A minibinder against a bacterial cytidyltransferase-like domain-containing protein

The binder covered a surface of this bacterial cytidyltransferase-like domain-containing protein where helices, rich in alanine and leucine and dotted with glutamate, lie beside an exposed strand edge. Its two helices rested on the helical part, and its short strand paired with that edge. All structures and binding effects described here were computed, not measured.

Target sequence: MKGRGPVSLAAVTGRFQPVHAQHLELFALALAEHDHLVVAVTNPDTGARHASTTSAHRHTDEANPFTFYERARLLEAALTGAGLADRATVVPFDLTRPHLWPEYVPRSAVQYVRAYSPWEKDKAGRLEDGGYAVVVLDGDPATKRDASGIRARFADGTWTGLVPPATVPVLTDLLAAR

Starting binder, 64 residues: SEQLLADLADLQEILDLLEANRDRPVTVRGKKPRSASERMKKAYDFVKAKYDKLYAEIEEEAKQ

Folding the sequences together gives this model.
């Protein structure tokens, strides 16, 4: 087995509430450089949600309407629509439990973070402290697509143009079940 | 098909985002920030190949 090179891994961490085109852009950017992508879904359960000094909102029930299972379904649809699904694996990833991180994302993975705010820069630093190589891509706060803006349109049904087309049937089903 | 056209539109949006971010800095930890242009071109070409393949599939389907 030592005669084969290892699979080159990338990872992207995020809440994906829900996934949208700026996430897919980052996935594609990582997969242009790596053999496989681990999509690491943060706040995977209620035990993982805590306020931080750099964010007052990411831990709240309002910011986390979808379970890990629901987000995984949406991510798999989005990845399929972008032709990336055969090179990606979706896993839970609790940012508050760094001793467990290698069980979900091997330490050999290169973490990709688009930094729009101090929170993402803090996340990049914590991932580096956890033993990951980190690629930080500068993000423009003015053009950030905010998943909260998508969620605000669920009630009036005007959300369908704001999400990847492949996720529309899945998201329609998830919203109808509520 | 409507699904293939929707997928093509999704790939086009990804291409537009990659182009919009072409010149934004990239930092690899422990190194100085560098222009992202070469990395972004590689990503753009990667997605463009998927787009072109899908476009060709749509055109071939239309001949039938």
């Amino acid at each position: 087995m030592k005669g084969r090179g290892p699979v080159s891994l990338a990872a992207v961490t995020g809440r994906f509430q829900p996934v949208h085109a700026q996430h897919l852009e980052l996935f594609a950017l990582a997969l242009a450089e790596h053999d496989h992508l681990v999509v690491a879904v943060t706040n995977p359960d209620t035990g993982a949600r805590h306020a931080s000094t750099t964010s007052a909102h990411r831990h709240t029930d309002e910011a986390n309407p979808f379970t890990f299972y629901e987000r995984a379904r949406l991510l798999e649809a989005a990845l399929t629509g972008a032709g990336l699904a055969d090179r990606a694996t979706v896993v839970p990833f609790d940012l508050t439990r760094p001793h467990l991180w290698p069980e979900y994302v091997p330490r050999s993975a290169v973490q990709y973070v688009r930094a729009y705010s101090p929170w993402e820069k803090d996340k990049a630093g914590r991932l580096e402290d956890g033993g990951y190589a980190v690629v930080v891509l500068d993000g423009d706060p003015a053009t950030k697509r905010d998943a909260s803006g998508i969620r605000a349109r669920f009630a009036d049904g005007t959300w369908t143009g704001l999400v990847p087309p492949a996720t529309v049937p899945v998201l329609t089903d998830l919203l109808a079940a509520r | 098909s409507e699904q293939l056209l929707a997928d093509l539109a999704d790939l086009q949006e990804i291409l537009d985002l990659l182009e919009a971010n072409r010149d934004r800095p990239v930092t690899v930890r422990g190194k100085k920030p560098r222009s992202a242009s070469e990395r972004m071109k590689k990503a753009y070409d990667f997605v463009k190949a998927k787009y072109d393949k899908l476009y060709a599939e749509i055109e071939e389907e239309a001949k039938q």

Each mutant was made from the baseline, the best design so far, and compared with it. Residues belong to the binder unless assigned to the target.

1. E61R reversed a charge on the second helix, where Glu61 had no lasting target contact. The mutant was a better predicted binder and became the baseline. Arg61 made no lasting contact either, and although Arg29 newly touched target Ala133, the contacts offer no clear explanation.

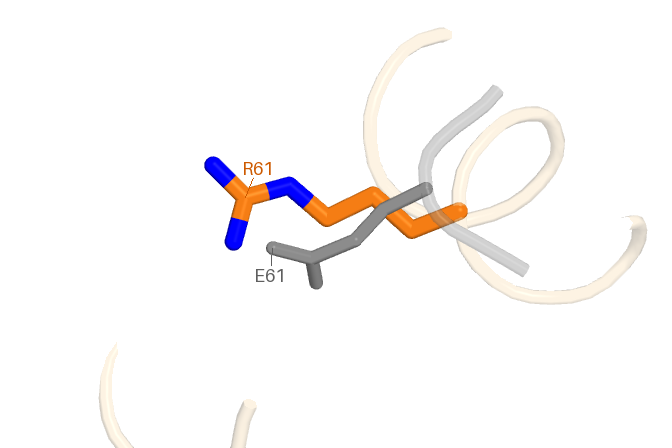
E61R, with the old side chain gray and the new one orange; target residues, blue in other close-ups, are too distant to appear. These views use one predicted model apiece and draw its polar contacts as dashes; the discussion ignores those that don't recur across predictions.

2. D7S and G30H changed Asp7, which rested against target Gly81 from the first helix, and Gly30, a loop residue grazing target Glu128. The pair came out far behind in the prediction. No reliable bound arrangement emerged, and the mutations' effects cannot be separated.

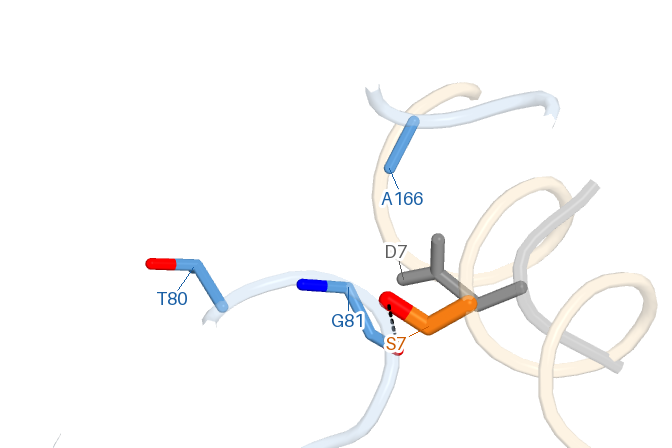
D7S with target Thr80, Gly81 and Ala166.

3. D7T replaced the same aspartate beside target Gly81 with a branched side chain. It was computed to be unfavorable. Thr7 kept that contact, while Arg29 lost its hold on target Ala133 and Val134. Why is unclear, though threonine may suit the helix poorly.

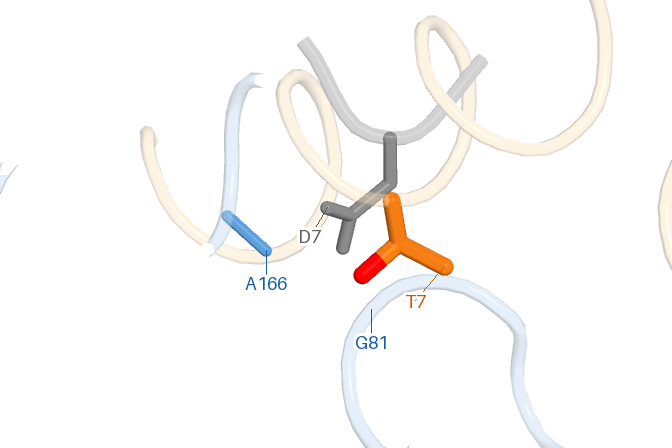
D7T with target Gly81 and Ala166.

4. K42L removed a second-helix lysine that lay against target Ala32 and formed a salt bridge with target Glu33. The mutant was a poorer predicted binder. Leu42 hardly reached either, suggesting that lysine's length and charge mattered, even though Arg39 took over the bridge.

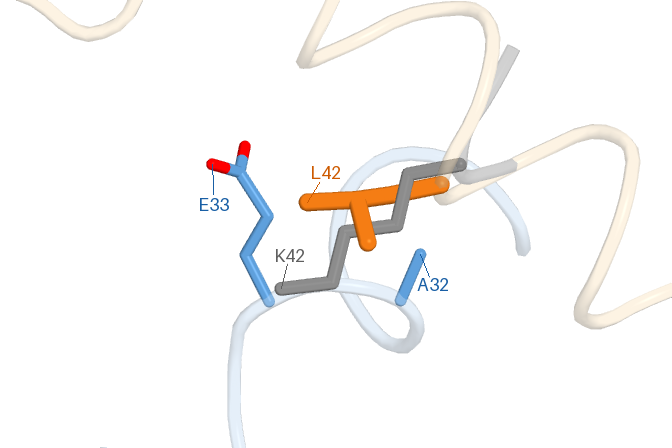
K42L with target Ala32 and Glu33.

5. R39N shortened a second-helix residue that touched target Leu29 and hydrogen-bonded to target Tyr112. It was predicted to be harmless but no help, and was not kept. Asn39 only skimmed the surface; new contacts, including Leu18 with target Leu29, may have compensated.

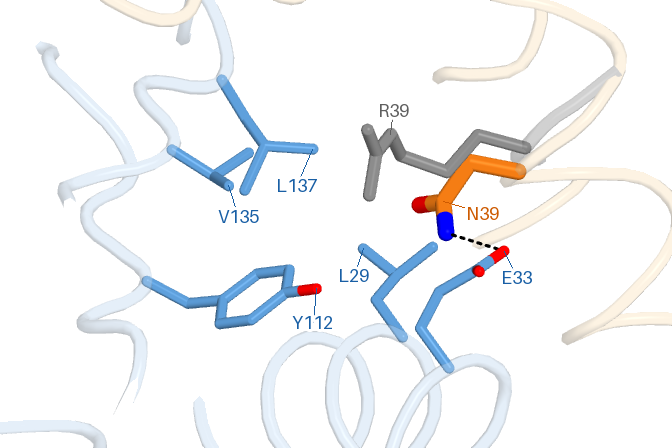
R39N with target Leu29, Glu33 and Tyr112.

6. I14L moved the branch point of a first-helix side chain lying on target Leu24 and Glu25. By the model, this mutant was much less likely to bind. Leu14 had the same partners, but Asn21 parted from target Arg114. Exact shape may matter here, though the contacts hardly explain so large an effect.

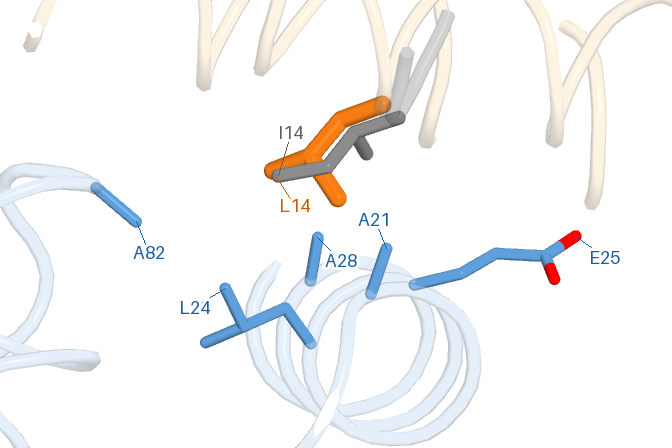
I14L with target Leu24 and Glu25.

7. L11W enlarged the first-helix leucine that sat against target Ala82. It was predicted to be very harmful. Trp11 found no additional partner, and Lys42 lost touch with target Ala32, so the bulky ring may have shifted the binder's seating.

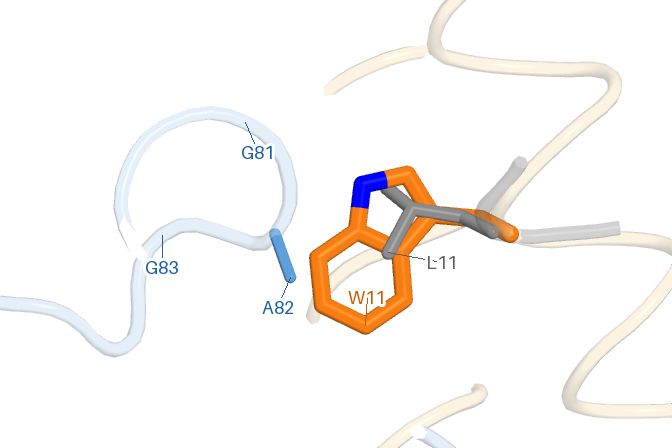
L11W with target Gly81, Ala82 and Gly83.

8. F46E put an acid in place of a second-helix ring nestled among target Ala28, Leu31, Ala32 and Leu84. The result was a much poorer predicted binder. Of these, Glu46 reached only Ala32, probably leaving the hydrophobic patch poorly covered and a charge in unsuitable surroundings.

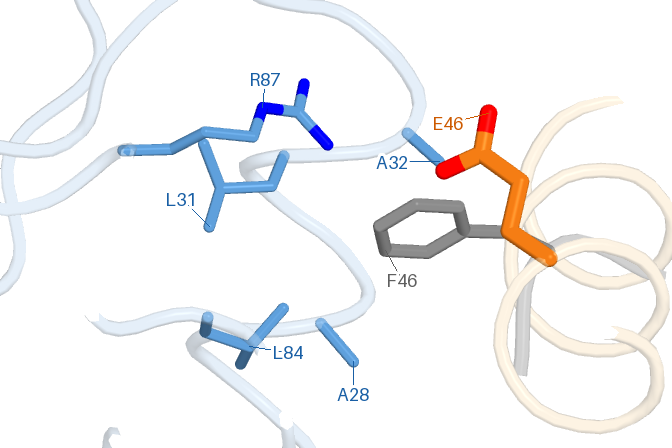
F46E with target Ala28, Leu31, Ala32 and Leu84.

9. A43I added bulk where Ala43, on the second helix, met target Leu29. It was computed to be strongly unfavorable. The binder could no longer be placed with confidence, perhaps because the helices approach too closely to admit isoleucine.

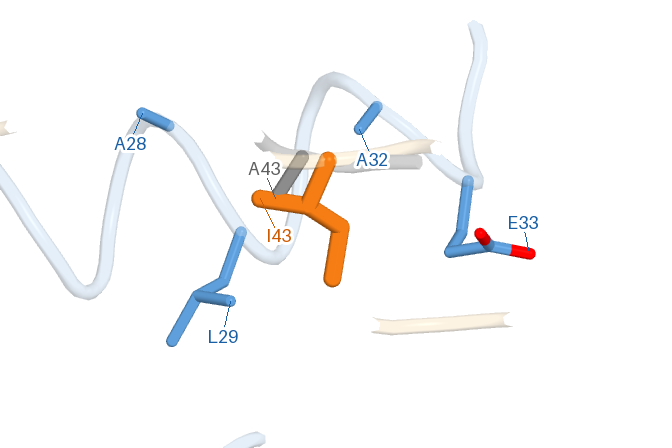
A43I with target Ala28, Leu29 and Ala32.

10. L17H introduced a polar ring where Leu17, on the first helix, spanned target Ala21, Gln22 and Glu25. The prediction put it far behind. His17 lost target Gln22, and Asn21 lost its hydrogen bond to target Glu25. Leucine's nonpolar fit probably helped position that neighboring bond.

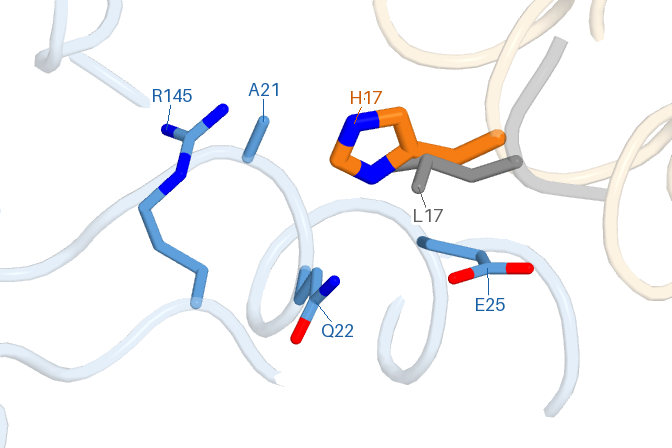
L17H with target Ala21, Gln22 and Glu25.

11. D10Q exchanged a first-helix aspartate touching target Pro165 for a longer, neutral amide. It was predicted to be helpful and joined E61R in the baseline. Gln10 reached target Leu24 and Pro164 as well, and its length and lack of charge plausibly suited this nonpolar patch.

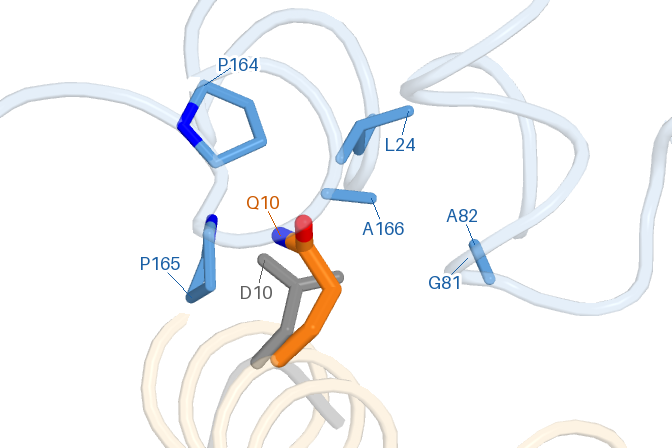
D10Q with target Leu24, Pro164 and Pro165.

12. Q10W and N21D replaced that glutamine and Asn21, the first-helix hydrogen-bond partner of target Glu25. Together they made binding much less likely, by the model. Trp10 kept the prolines but traded target Leu24 for target His20, Ala21 and Val163. Asp21 formed a salt bridge with target Arg114 but sat near the negative charge of target Glu25. Bulk, repulsion or both could have been responsible.

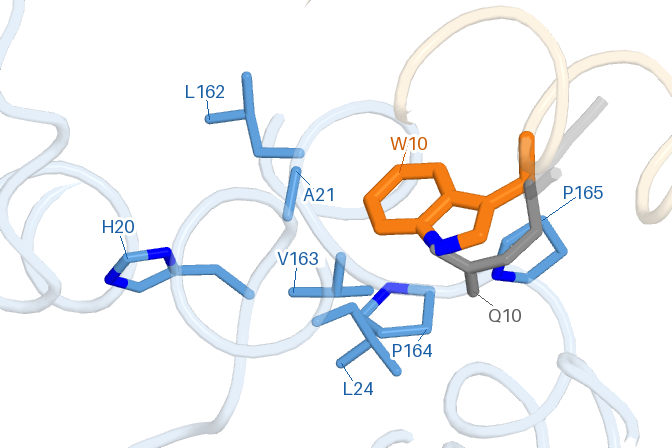
Q10W with target His20, Ala21, Val163, Pro164 and Pro165.

13. Q10K placed a positive charge where Gln10 met target Leu24, Pro164 and Pro165. This was computed to be highly unfavorable. Like the original aspartate, Lys10 missed the leucine, which supports a preference for an uncharged side chain able to reach it.

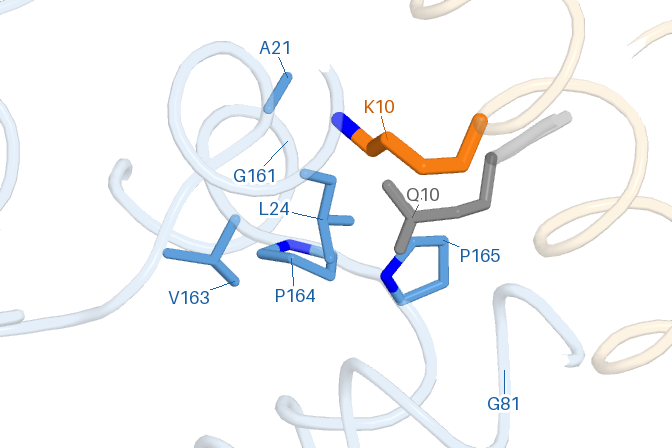
Q10K with target Leu24, Pro164 and Pro165.

14. E13Y replaced a first-helix glutamate that touched target Ala21 and formed a salt bridge with target Arg145. The mutant came out behind in the prediction. Tyr13 kept the alanine contact and hydrogen-bonded to the arginine, apparently an inadequate substitute for paired charges.

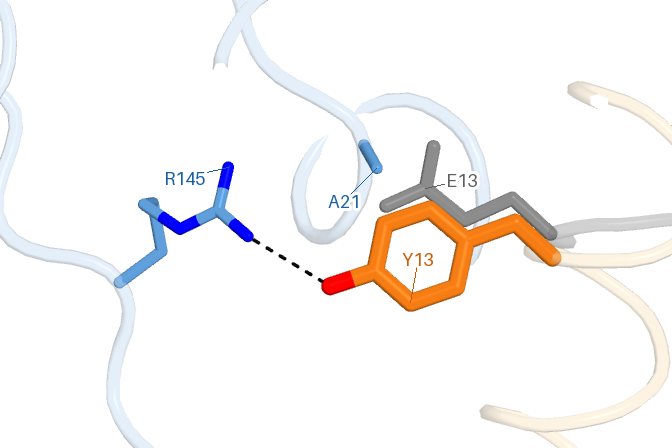
E13Y with target Ala21 and Arg145.

15. R29G and M40Y changed loop residue Arg29, which touched target Ala133 and shared a backbone hydrogen bond with target Val134, and second-helix Met40, which lay on target Leu29. The mutant came out ahead in the prediction, and both mutations entered the baseline. Gly29 preserved the backbone bond, while Tyr40 kept the leucine contact and added a hydrogen bond to target Arg114. That bond may have helped, but neither mutation was tried alone.

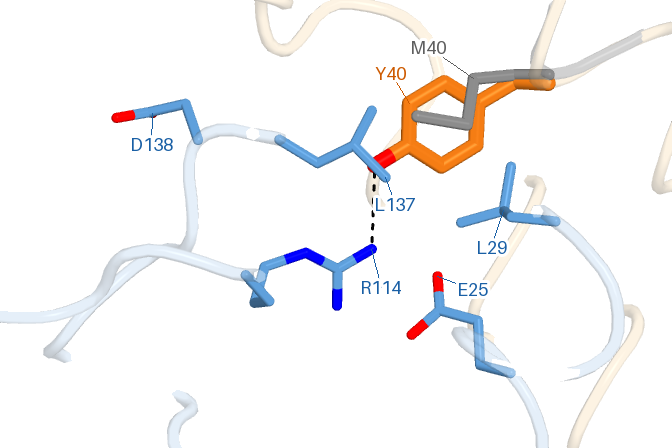
M40Y with target Leu29 and Arg114.

16. V28W enlarged a strand residue that only brushed target Val134 and Val135. It gave a poorer predicted binder. Trp28 settled against target Val135, and Gln10 and Arg39 gained hydrogen bonds, so the contacts do not explain the decline. Valine's preference for strands may have counted.

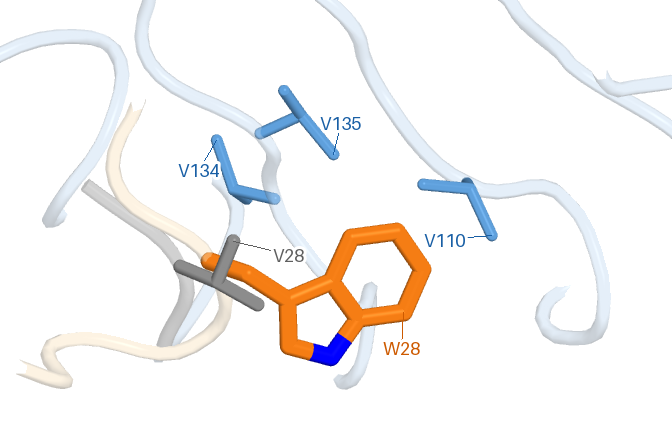
V28W with target Val110, Val134 and Val135.

17. R24Y removed a loop arginine that formed salt bridges with target Asp138 and Asp140. Predicted binding was about unchanged, and the baseline stood. Tyr24 lay along target Asp138, Gly139 and Asp140 and hydrogen-bonded to the last, perhaps offsetting the lost charge.

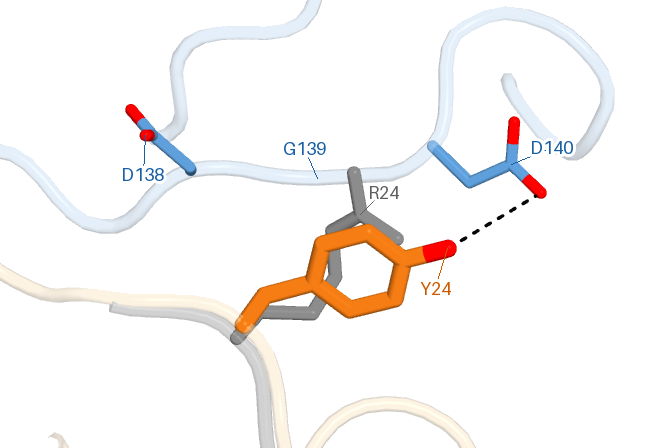
R24Y with target Asp138, Gly139 and Asp140.

18. F46Y and K50E altered the second helix, where Phe46 touched target Leu31, Ala32, Leu84 and Arg87, and Lys50 met target Leu84 and hydrogen-bonded to the backbone of target Gly83. The pair was computed to be roughly neutral and was not kept. Glu50 scarcely reached the target, while Tyr46 retained only the Leu84 contact but took over the hydrogen bond, possibly compensating.

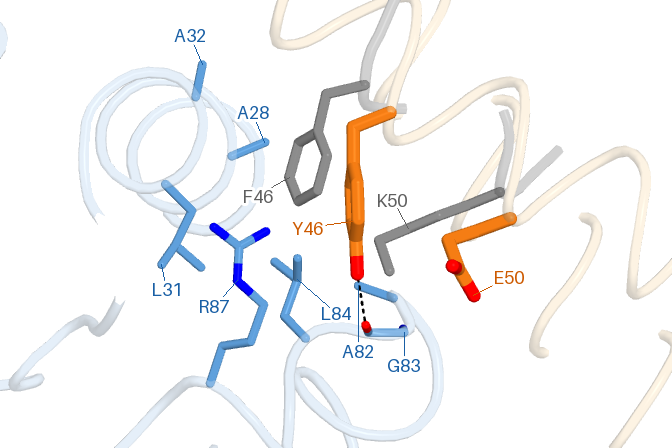
F46Y and K50E with target Leu31, Ala32, Gly83, Leu84 and Arg87.

The best design was mutant 15, carrying D10Q, R29G, M40Y and E61R. It was a far better predicted binder than the starting design, with a confidently modelled interface.

Final sequence: SEQLLADLAQLQEILDLLEANRDRPVTVGGKKPRSASERYKKAYDFVKAKYDKLYAEIEERAKQ

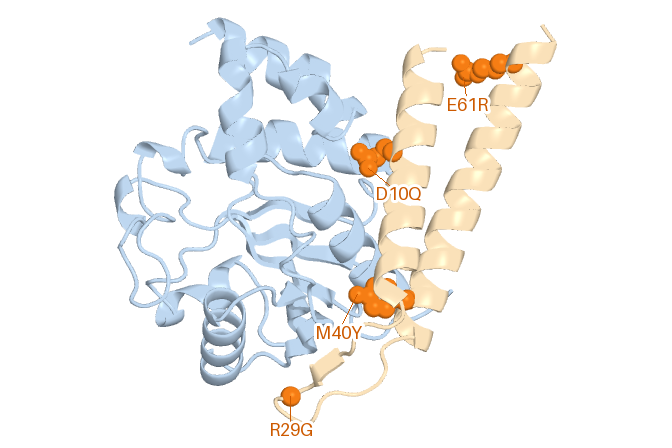
The final complex, with the target pale blue, the binder pale orange and side chains that differ from the start as orange spheres.

Against this target, the predictions favored a closely fitted nonpolar core: Leu11, Ile14 and Leu17 on the first helix, and a small Ala43 and an aromatic ring at position 46 on the second. Around it they favored neutral Gln10 beside the target's prolines, Asp7 over threonine, and the salt bridges of Glu13 to target Arg145 and Lys42 to target Glu33. Tyr40 was favored together with Gly29, and Arg61 for no evident reason. Positions 25, 27 and 29 held the target's strand edge through backbone hydrogen bonds, while positions 24 and 39 tolerated an uncharged polar replacement. The predictions argued against added bulk at positions 11, 28 and 43, altered branching at 14, histidine at 17, charge at 10 and an acid at 46.